The target is a toxin from Alphaproteobacteria.

Target sequence: MAEFRLRPEADDDLASIWRWTLDRWSRNQADDYHDTLTAAMALLAEEPHRGQSAADIDEGLMRRTCNAHVIFYRLANHGIDVVRVLHAKMNWATHLKDDE

Starting nanobody (VHH), numbered sequentially along the chain: EVQLVESGGGLVQAGGSLRLFCAASGFTLSNYIVAWLRQAPGKRREWVALITTGGQTEYADSVKDRFTISRDNAKNTVSLQMNSLKPEDTAIYFCARLEKHSFALWGQGTQVTVSS

Here is the predicted structure of the unmutated complex.
Amino acid sequence: MAEFRLRPEADDDLASIWRWTLDRWSRNQADDYHDTLTAAMALLAEEPHRGQSAADIDEGLMRRTCNAHVIFYRLANHGIDVVRVLHAKMNWATHLKDDE
Amino acid sequence: EVQLVESGGGLVQAGGSLRLFCAASGFTLSNYIVAWLRQAPGKRREWVALITTGGQTEYADSVKDRFTISRDNAKNTVSLQMNSLKPEDTAIYFCARLEKHSFALWGQGTQVTVSS
Repeated sequence: MAEFRLRPEADDDLASIWRWTLDRWSRNQADDYHDTLTAAMALLAEEPHRGQSAADIDEGLMRRTCNAHVIFYRLANHGIDVVRVLHAKMNWATHLKDDE
Repeated sequence: EVQLVESGGGLVQAGGSLRLFCAASGFTLSNYIVAWLRQAPGKRREWVALITTGGQTEYADSVKDRFTISRDNAKNTVSLQMNSLKPEDTAIYFCARLEKHSFALWGQGTQVTVSS
């Protein structure tokens, strides 16, 4: 069964996104946005090639936009490893090099 | 015992409509993200639509604007309204629920056949 797994930094990213959304909107909207992001990750685990290559940032890295965020991931035997979840307007290279 | 059961499949002419149902037993379906997926003979499984616990929906490009996923919490079901059906929509359709980090619980599937 294909699954996604979160690296610690990606887990922290999701927690930060949830807290930011809660502060600006509602618990229901924060929960729903978290659900949307995790559903996208589960679908990527089932179909890892739905994303785009991000090899310009790091070899073997993949990405997929989900609403205002980009899911960065790598293929793995179990499905995918989610490396980061970063806002679409961030400078991704700075944040992803620190994780490597 | 927890399970999902799909129904509503059948034979339909191109341009026609069908409504599929995914019924849950042994658990409350509205607590879970639910997806519809399909598999045609000789092809890999592909996702079709999903609905979150909060009611947000997403669709594959190939079915967007023709298919609608919805919940009926009173009946403990999720349904897929399929309009403007094409022969390429012919497949076995499965519903699945998201468990932690994977779609781990699946139904047995229901056959949809679209004739030209």

All structures and binding outcomes here come from computation, and none has been measured.

Q: Is H101K predicted to be tolerated without loss of affinity?

A: No, predicted affinity falls, and the starting design remains the reference. The binder's H101, in CDR3, lies against F4 on a target strand and hydrogen-bonds to its backbone through both main chain and side chain. With lysine, the complex cannot be modelled reliably. A flexible, charged chain probably cannot replace a ring that both packs and hydrogen-bonds.

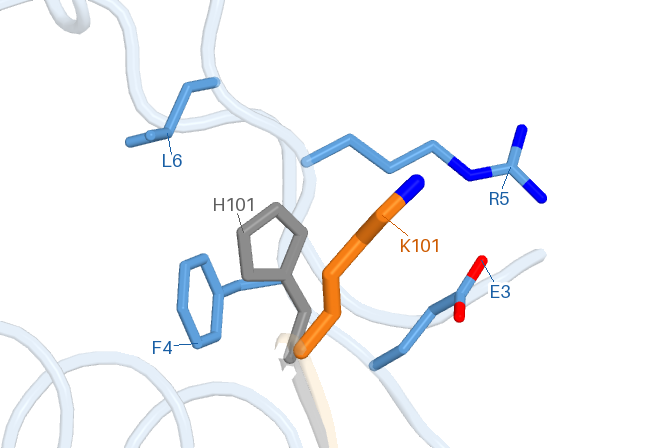
H101K beside target E3, F4, R5 and L6, with the old side chain gray, the new one orange and the target's residues blue. Throughout, dashed lines are the polar contacts of just the one model drawn; the description keeps to bonds found in a majority of the models.

Q: What's the predicted effect of F103N on binding?

A: Negative. The binder's F103, also in CDR3, rests on A42 and L43, a nonpolar patch of target helix. The asparagine variant has no dependable pose, plausibly because a small polar amide covers that patch poorly. F103 stays.

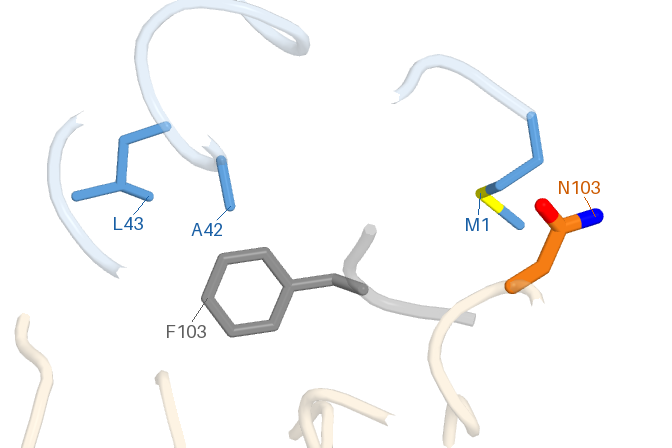
F103N, laid onto the earlier design's pose, near target M1, A42 and L43.

Q: Assume L98W were introduced. Is binding predicted to drop?

A: Yes, it is predicted to drop. In the reference, L98 of CDR3 only grazes target T38, A39 and A42. Light contact need not mean spare room: with tryptophan the binder's placement becomes uncertain, which suggests the indole is too bulky to fit against the helix.

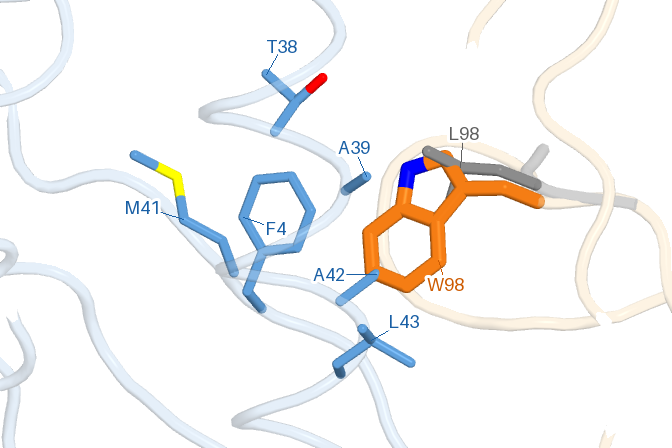
L98W, laid onto the earlier design's pose, near target T38, A39 and A42.

Q: Should I33L go into the affinity-maturation round?

A: No; it is predicted to undermine binding. I33 in CDR1 sits against target D35 and A39, and the leucine variant finds no convincing position on the target. The two side chains are equal in size and similarly nonpolar, so the difference may lie in shape: isoleucine branches next to the backbone, leucine further out.

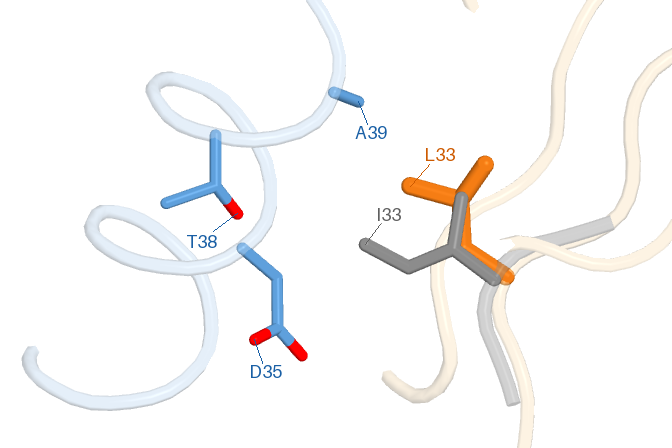
I33L near target D35, T38 and A39.

Q: What's the likely effect of H101V?

A: Likely a loss in predicted binding. Valine keeps the main-chain groups that pair with target F4, but it lacks histidine's ring and cannot form its side-chain hydrogen bond. No trustworthy complex emerges, hinting that the backbone pairing needs the side chain's support.

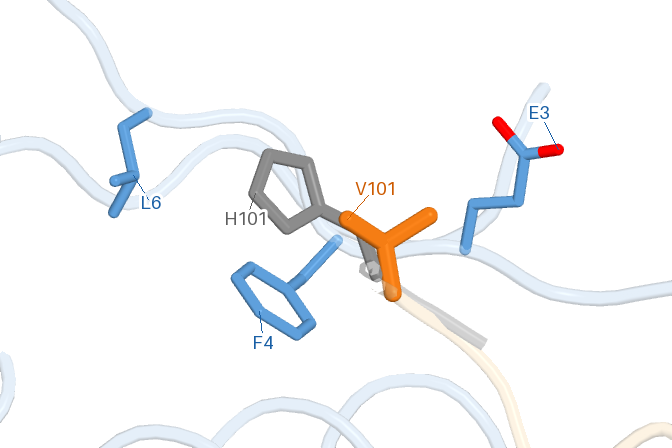
H101V beside target E3, F4 and L6.

Q: Is A104D expected to be tolerated without loss of affinity?

A: Yes, and predicted affinity even improves greatly, so this design becomes the reference. A104 in CDR3 merely brushes target M1, and the aspartate makes no consistent contact. Elsewhere, the binder's L98 settles on target A39 and its framework W106 on target E46, while its L50 loses contact with target L43. Aspartate may change how CDR3 sits, but its own contacts do not explain the gain.

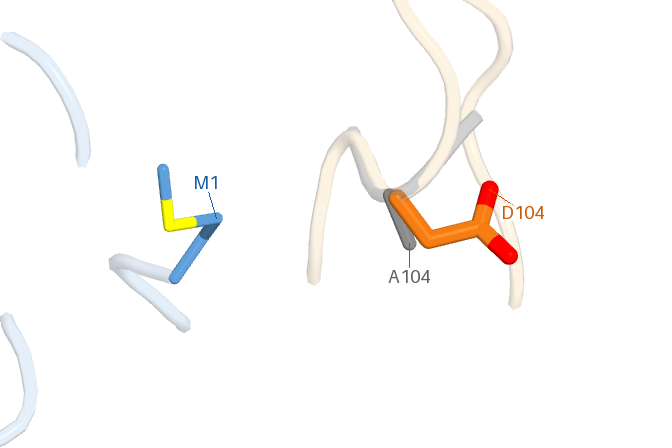
A104D near target M1.

Q: How is K100E predicted to affect binding?

A: Negatively, and by a wide margin. K100 in CDR3 has only a glancing contact with target F4, yet the glutamate variant cannot be placed with confidence. That contact hardly accounts for the loss. Reversing the charge could disturb the loop or bring repulsion from the target's acidic residues.

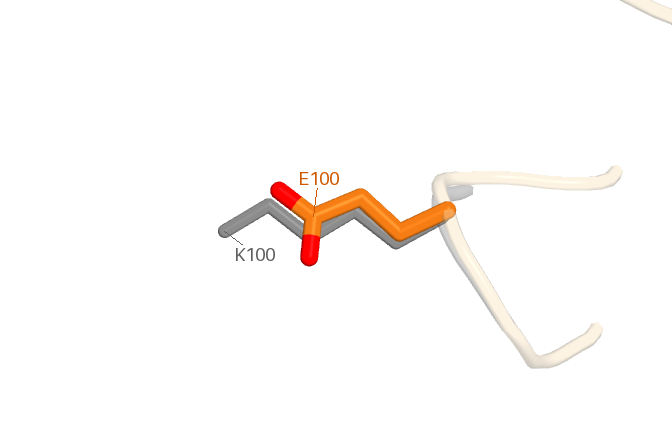
K100E, with no target residue close enough to be drawn.

Q: Suppose G54I were introduced. Is binding predicted to drop?

A: Yes, a drop is predicted. G54 in CDR2 just reaches target D32, and isoleucine makes fuller contact with it. However, the binder's T52 loses its packing against target D35, and T53 its hydrogen bond to the same residue. A nonpolar contact with a carboxylate is probably poor compensation.

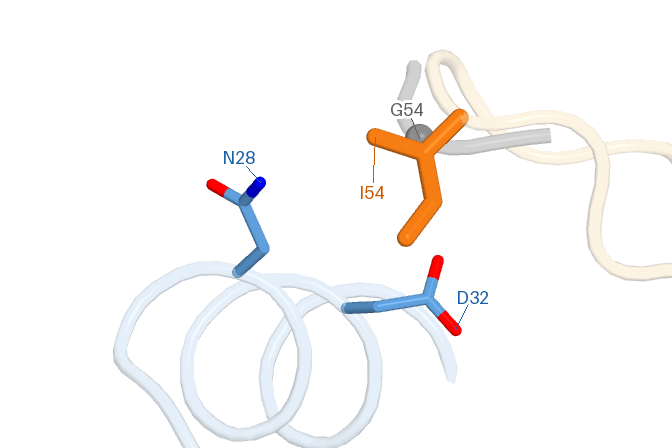
G54I near target N28 and D32.

Q: Should G54H go into the affinity-maturation round?

A: It is optional; predicted binding is about the same, and the reference keeps glycine. As with isoleucine, the binder's T52 and T53 give up their contacts with target D35. Histidine, though, hydrogen-bonds to target D32 as well as lying against it, and framework R44 gains contact with target H49. These additions may offset the cost of putting a side chain here.

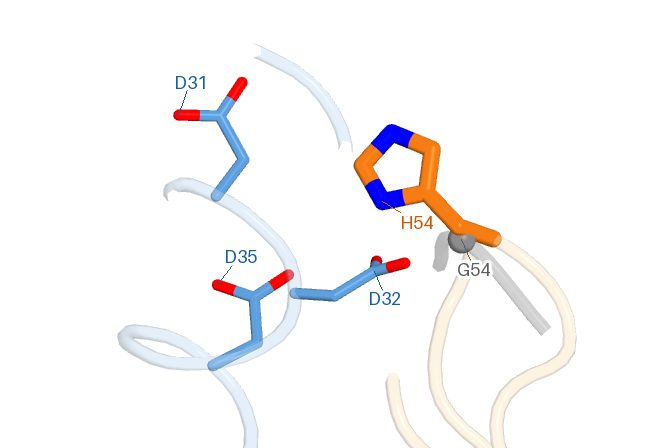
G54H near target D31, D32 and D35.

Q: What's the likely effect of H101L?

A: Likely a large loss in predicted binding. In the current reference, H101 keeps its hydrogen bonds to the backbone of target F4 and nestles against both F4 and L6. Leucine could suit those nonpolar neighbours, yet it yields no reliable pose. Together with lysine and valine, this points to a need for histidine's combination of flat shape and hydrogen bonding.

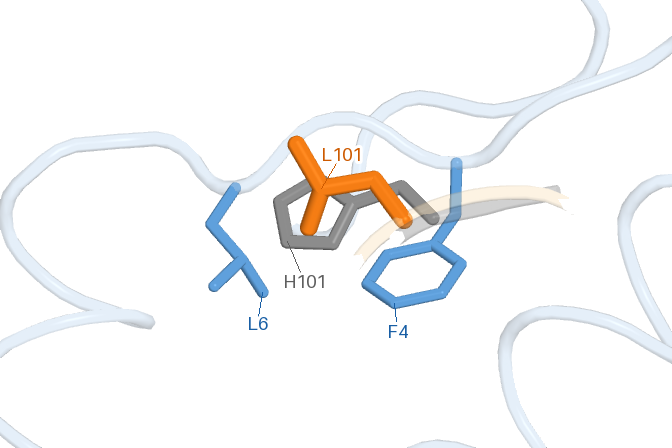
H101L beside target F4 and L6.

Q: Is S102Y predicted to be tolerated without loss of affinity?

A: No, predicted affinity falls sharply. S102 in CDR3 lies against target E3, and tyrosine extends the contact to M1. The binder's framework E46 also ends up close to target E47, bringing like charges together. The large ring may shift the binder into a less favorable position despite touching more of the target.

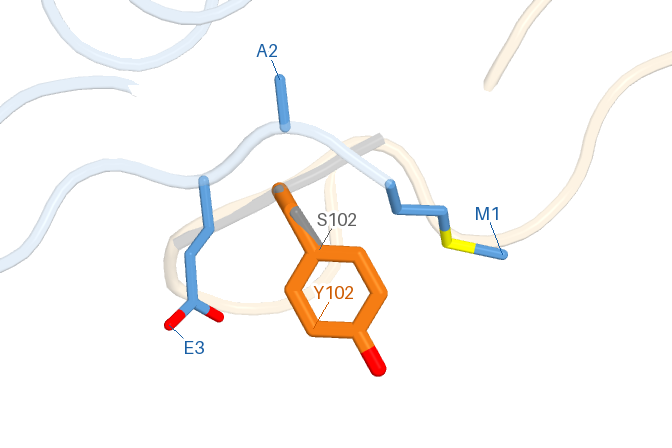
S102Y near target M1, A2 and E3.

Q: What's the modelled effect of T52G on binding?

A: Neutral, so the reference is unchanged. T52 in CDR2 leans on target D35, whereas glycine has no lasting contact. Meanwhile the binder's Q56 gains a hydrogen bond to the backbone of target D32, and its L98 reaches target T38. The threonine seems dispensable, perhaps because other residues make up for it.

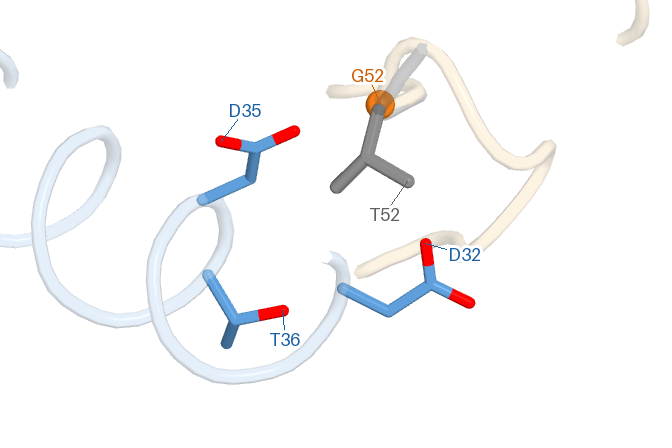
T52G near target D32, D35 and T36.

Q: Assume L50K were introduced. Is binding predicted to drop?

A: Yes, it is predicted to drop steeply. L50 in CDR2 covers target A39, on the nonpolar stretch of the helix. With lysine, no credible bound arrangement is found. An alanine offers nothing to balance a charge, so burying one here is probably costly.

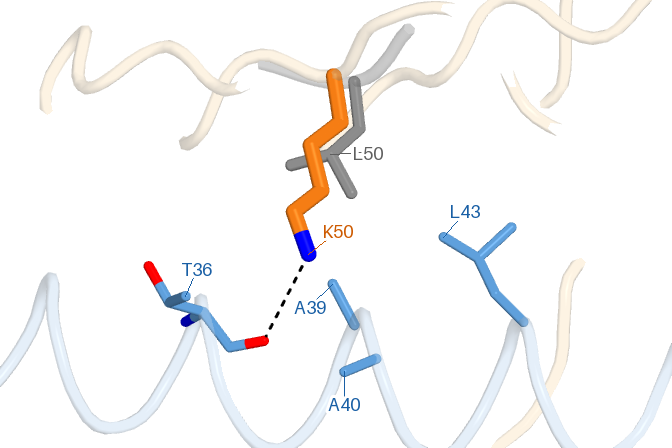
L50K near target T36, A39, A40 and L43.

Q: Should L98G go into the affinity-maturation round?

A: No; it is predicted to undermine binding severely. The binder's L98 now rests on target A39 and A42. Glycine removes that side chain, may loosen CDR3, and leaves the pose unresolved. Since tryptophan also fared worse, the position appears to need a nonpolar side chain of middling size.

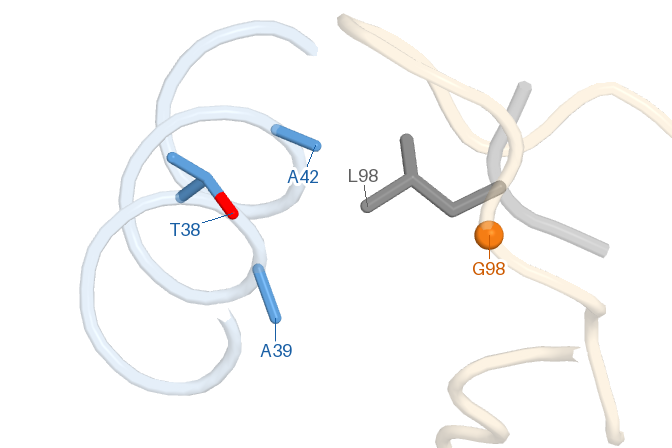
L98G near target T38, A39 and A42.

Q: What's the likely effect of F103Y?

A: Likely a large loss in predicted binding. Tyrosine adds only a hydroxyl to the ring that sits on target A42 and L43, but the complex is no longer modelled with confidence. Asparagine and tyrosine both bring a polar group to this patch, which suggests it favors pure hydrocarbon; the hydroxyl may also lack room.

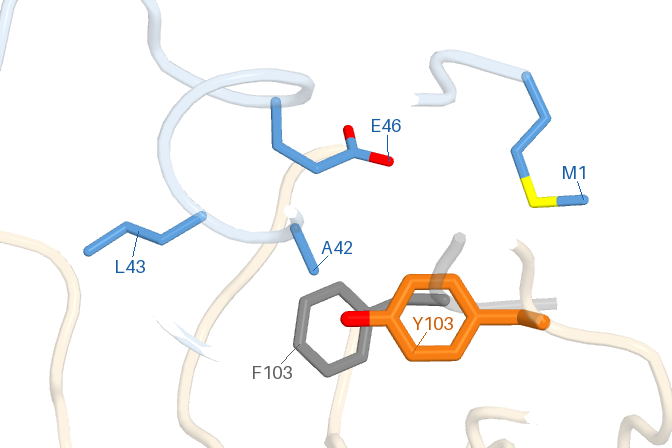
F103Y near target M1, A42, L43 and E46.

Q: Is I33V expected to be tolerated without loss of affinity?

A: Yes, and predicted affinity improves, so I33V joins A104D in the reference. Valine keeps isoleucine's contact with target D35 but no longer reaches A39, and the binder's L98 loses contact with target A42. Those changes do not explain a gain. Valine does retain the branch next to the backbone that leucine lacks, and its smaller size may ease the fit.

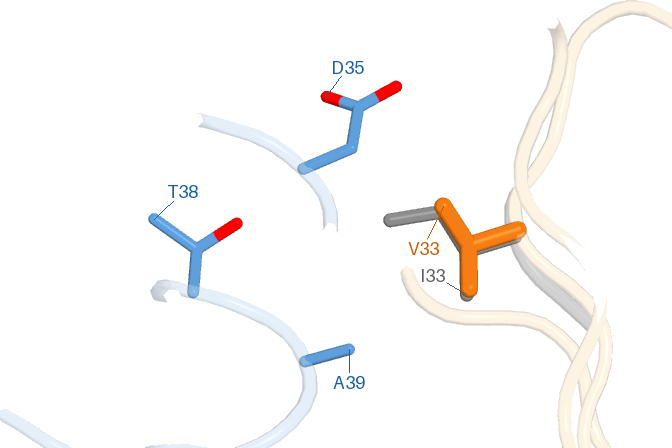
I33V near target D35, T38 and A39.

Q: What is the predicted effect of Q56S on binding?

A: Positive, and the edit is carried into the reference. Q56 in CDR2 only skims target D32 and T36, while serine forms a hydrogen bond to D32. The binder's L98 also regains contact with target A42. A short hydroxyl side chain probably meets the aspartate more readily than a long, mobile glutamine does.

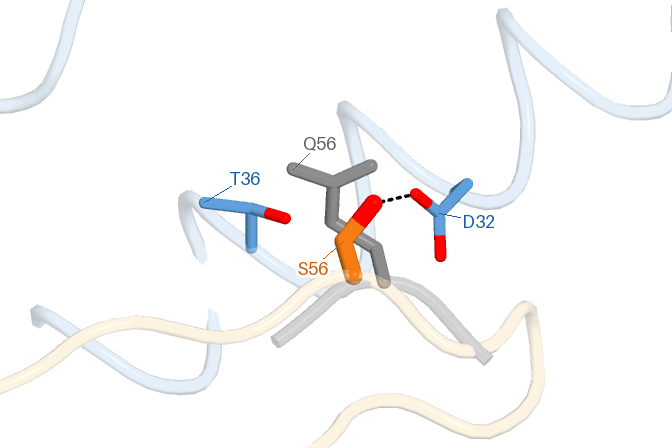
Q56S near target D32 and T36.

Q: Suppose L50E were introduced. Is binding predicted to drop?

A: Yes, a large drop is predicted, and L50 stays. Glutamate replaces the leucine lying on target A39, and the binder's position can no longer be assigned reliably. Charges of both signs fare badly here, so the likely cause is the loss of a nonpolar cover for the helix.

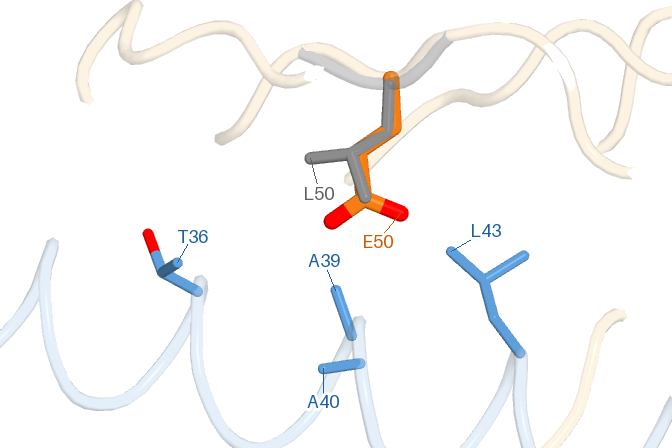
L50E, laid onto the earlier design's pose, near target T36, A39, A40 and L43.

The best design overall carries I33V, Q56S and A104D. It is predicted to bind far better than the start, though its modelled interface is only moderately confident.

Final sequence: EVQLVESGGGLVQAGGSLRLFCAASGFTLSNYVVAWLRQAPGKRREWVALITTGGSTEYADSVKDRFTISRDNAKNTVSLQMNSLKPEDTAIYFCARLEKHSFDLWGQGTQVTVSS

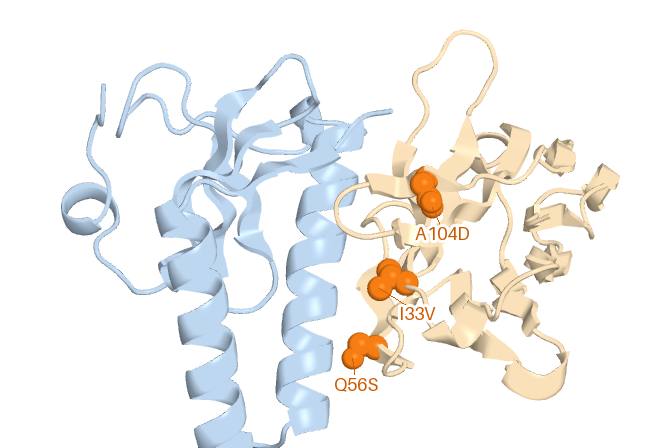
The whole final complex, with the target pale blue, the binder pale orange and the side chains that differ from the start as orange spheres.

Q: What does this target want from a binder?

A: The predictions favor well-fitted nonpolar side chains over the target's helical A39, A42 and L43, supplied by binder L50, L98 and F103. At the target's strand, they favor histidine at binder position 101, hydrogen-bonded to the backbone of F4, with a small serine beside it at 102.

Near target D32 and D35, they favor compact side chains: valine at binder position 33 and hydrogen-bonding serine at 56. The binder's T52, T53 and G54 backbone also hydrogen-bond to these aspartates, although glycine at 52 or histidine at 54 is tolerated. Aspartate is strongly favored over alanine at 104 for reasons that remain unclear; it touches target M1 in the final model.

The binder's framework contributes too, with W47 against target L43 and R50, R44 hydrogen-bonded to target H49, and R45 in a salt bridge with target E46, but no edit tests these positions.

On the binder, the predictions argue against charge at 50, polar groups at 103, a much larger or smaller residue at 98, replacing H101, a bulky ring at 102, leucine at 33, isoleucine at 54 and reversing the charge of K100.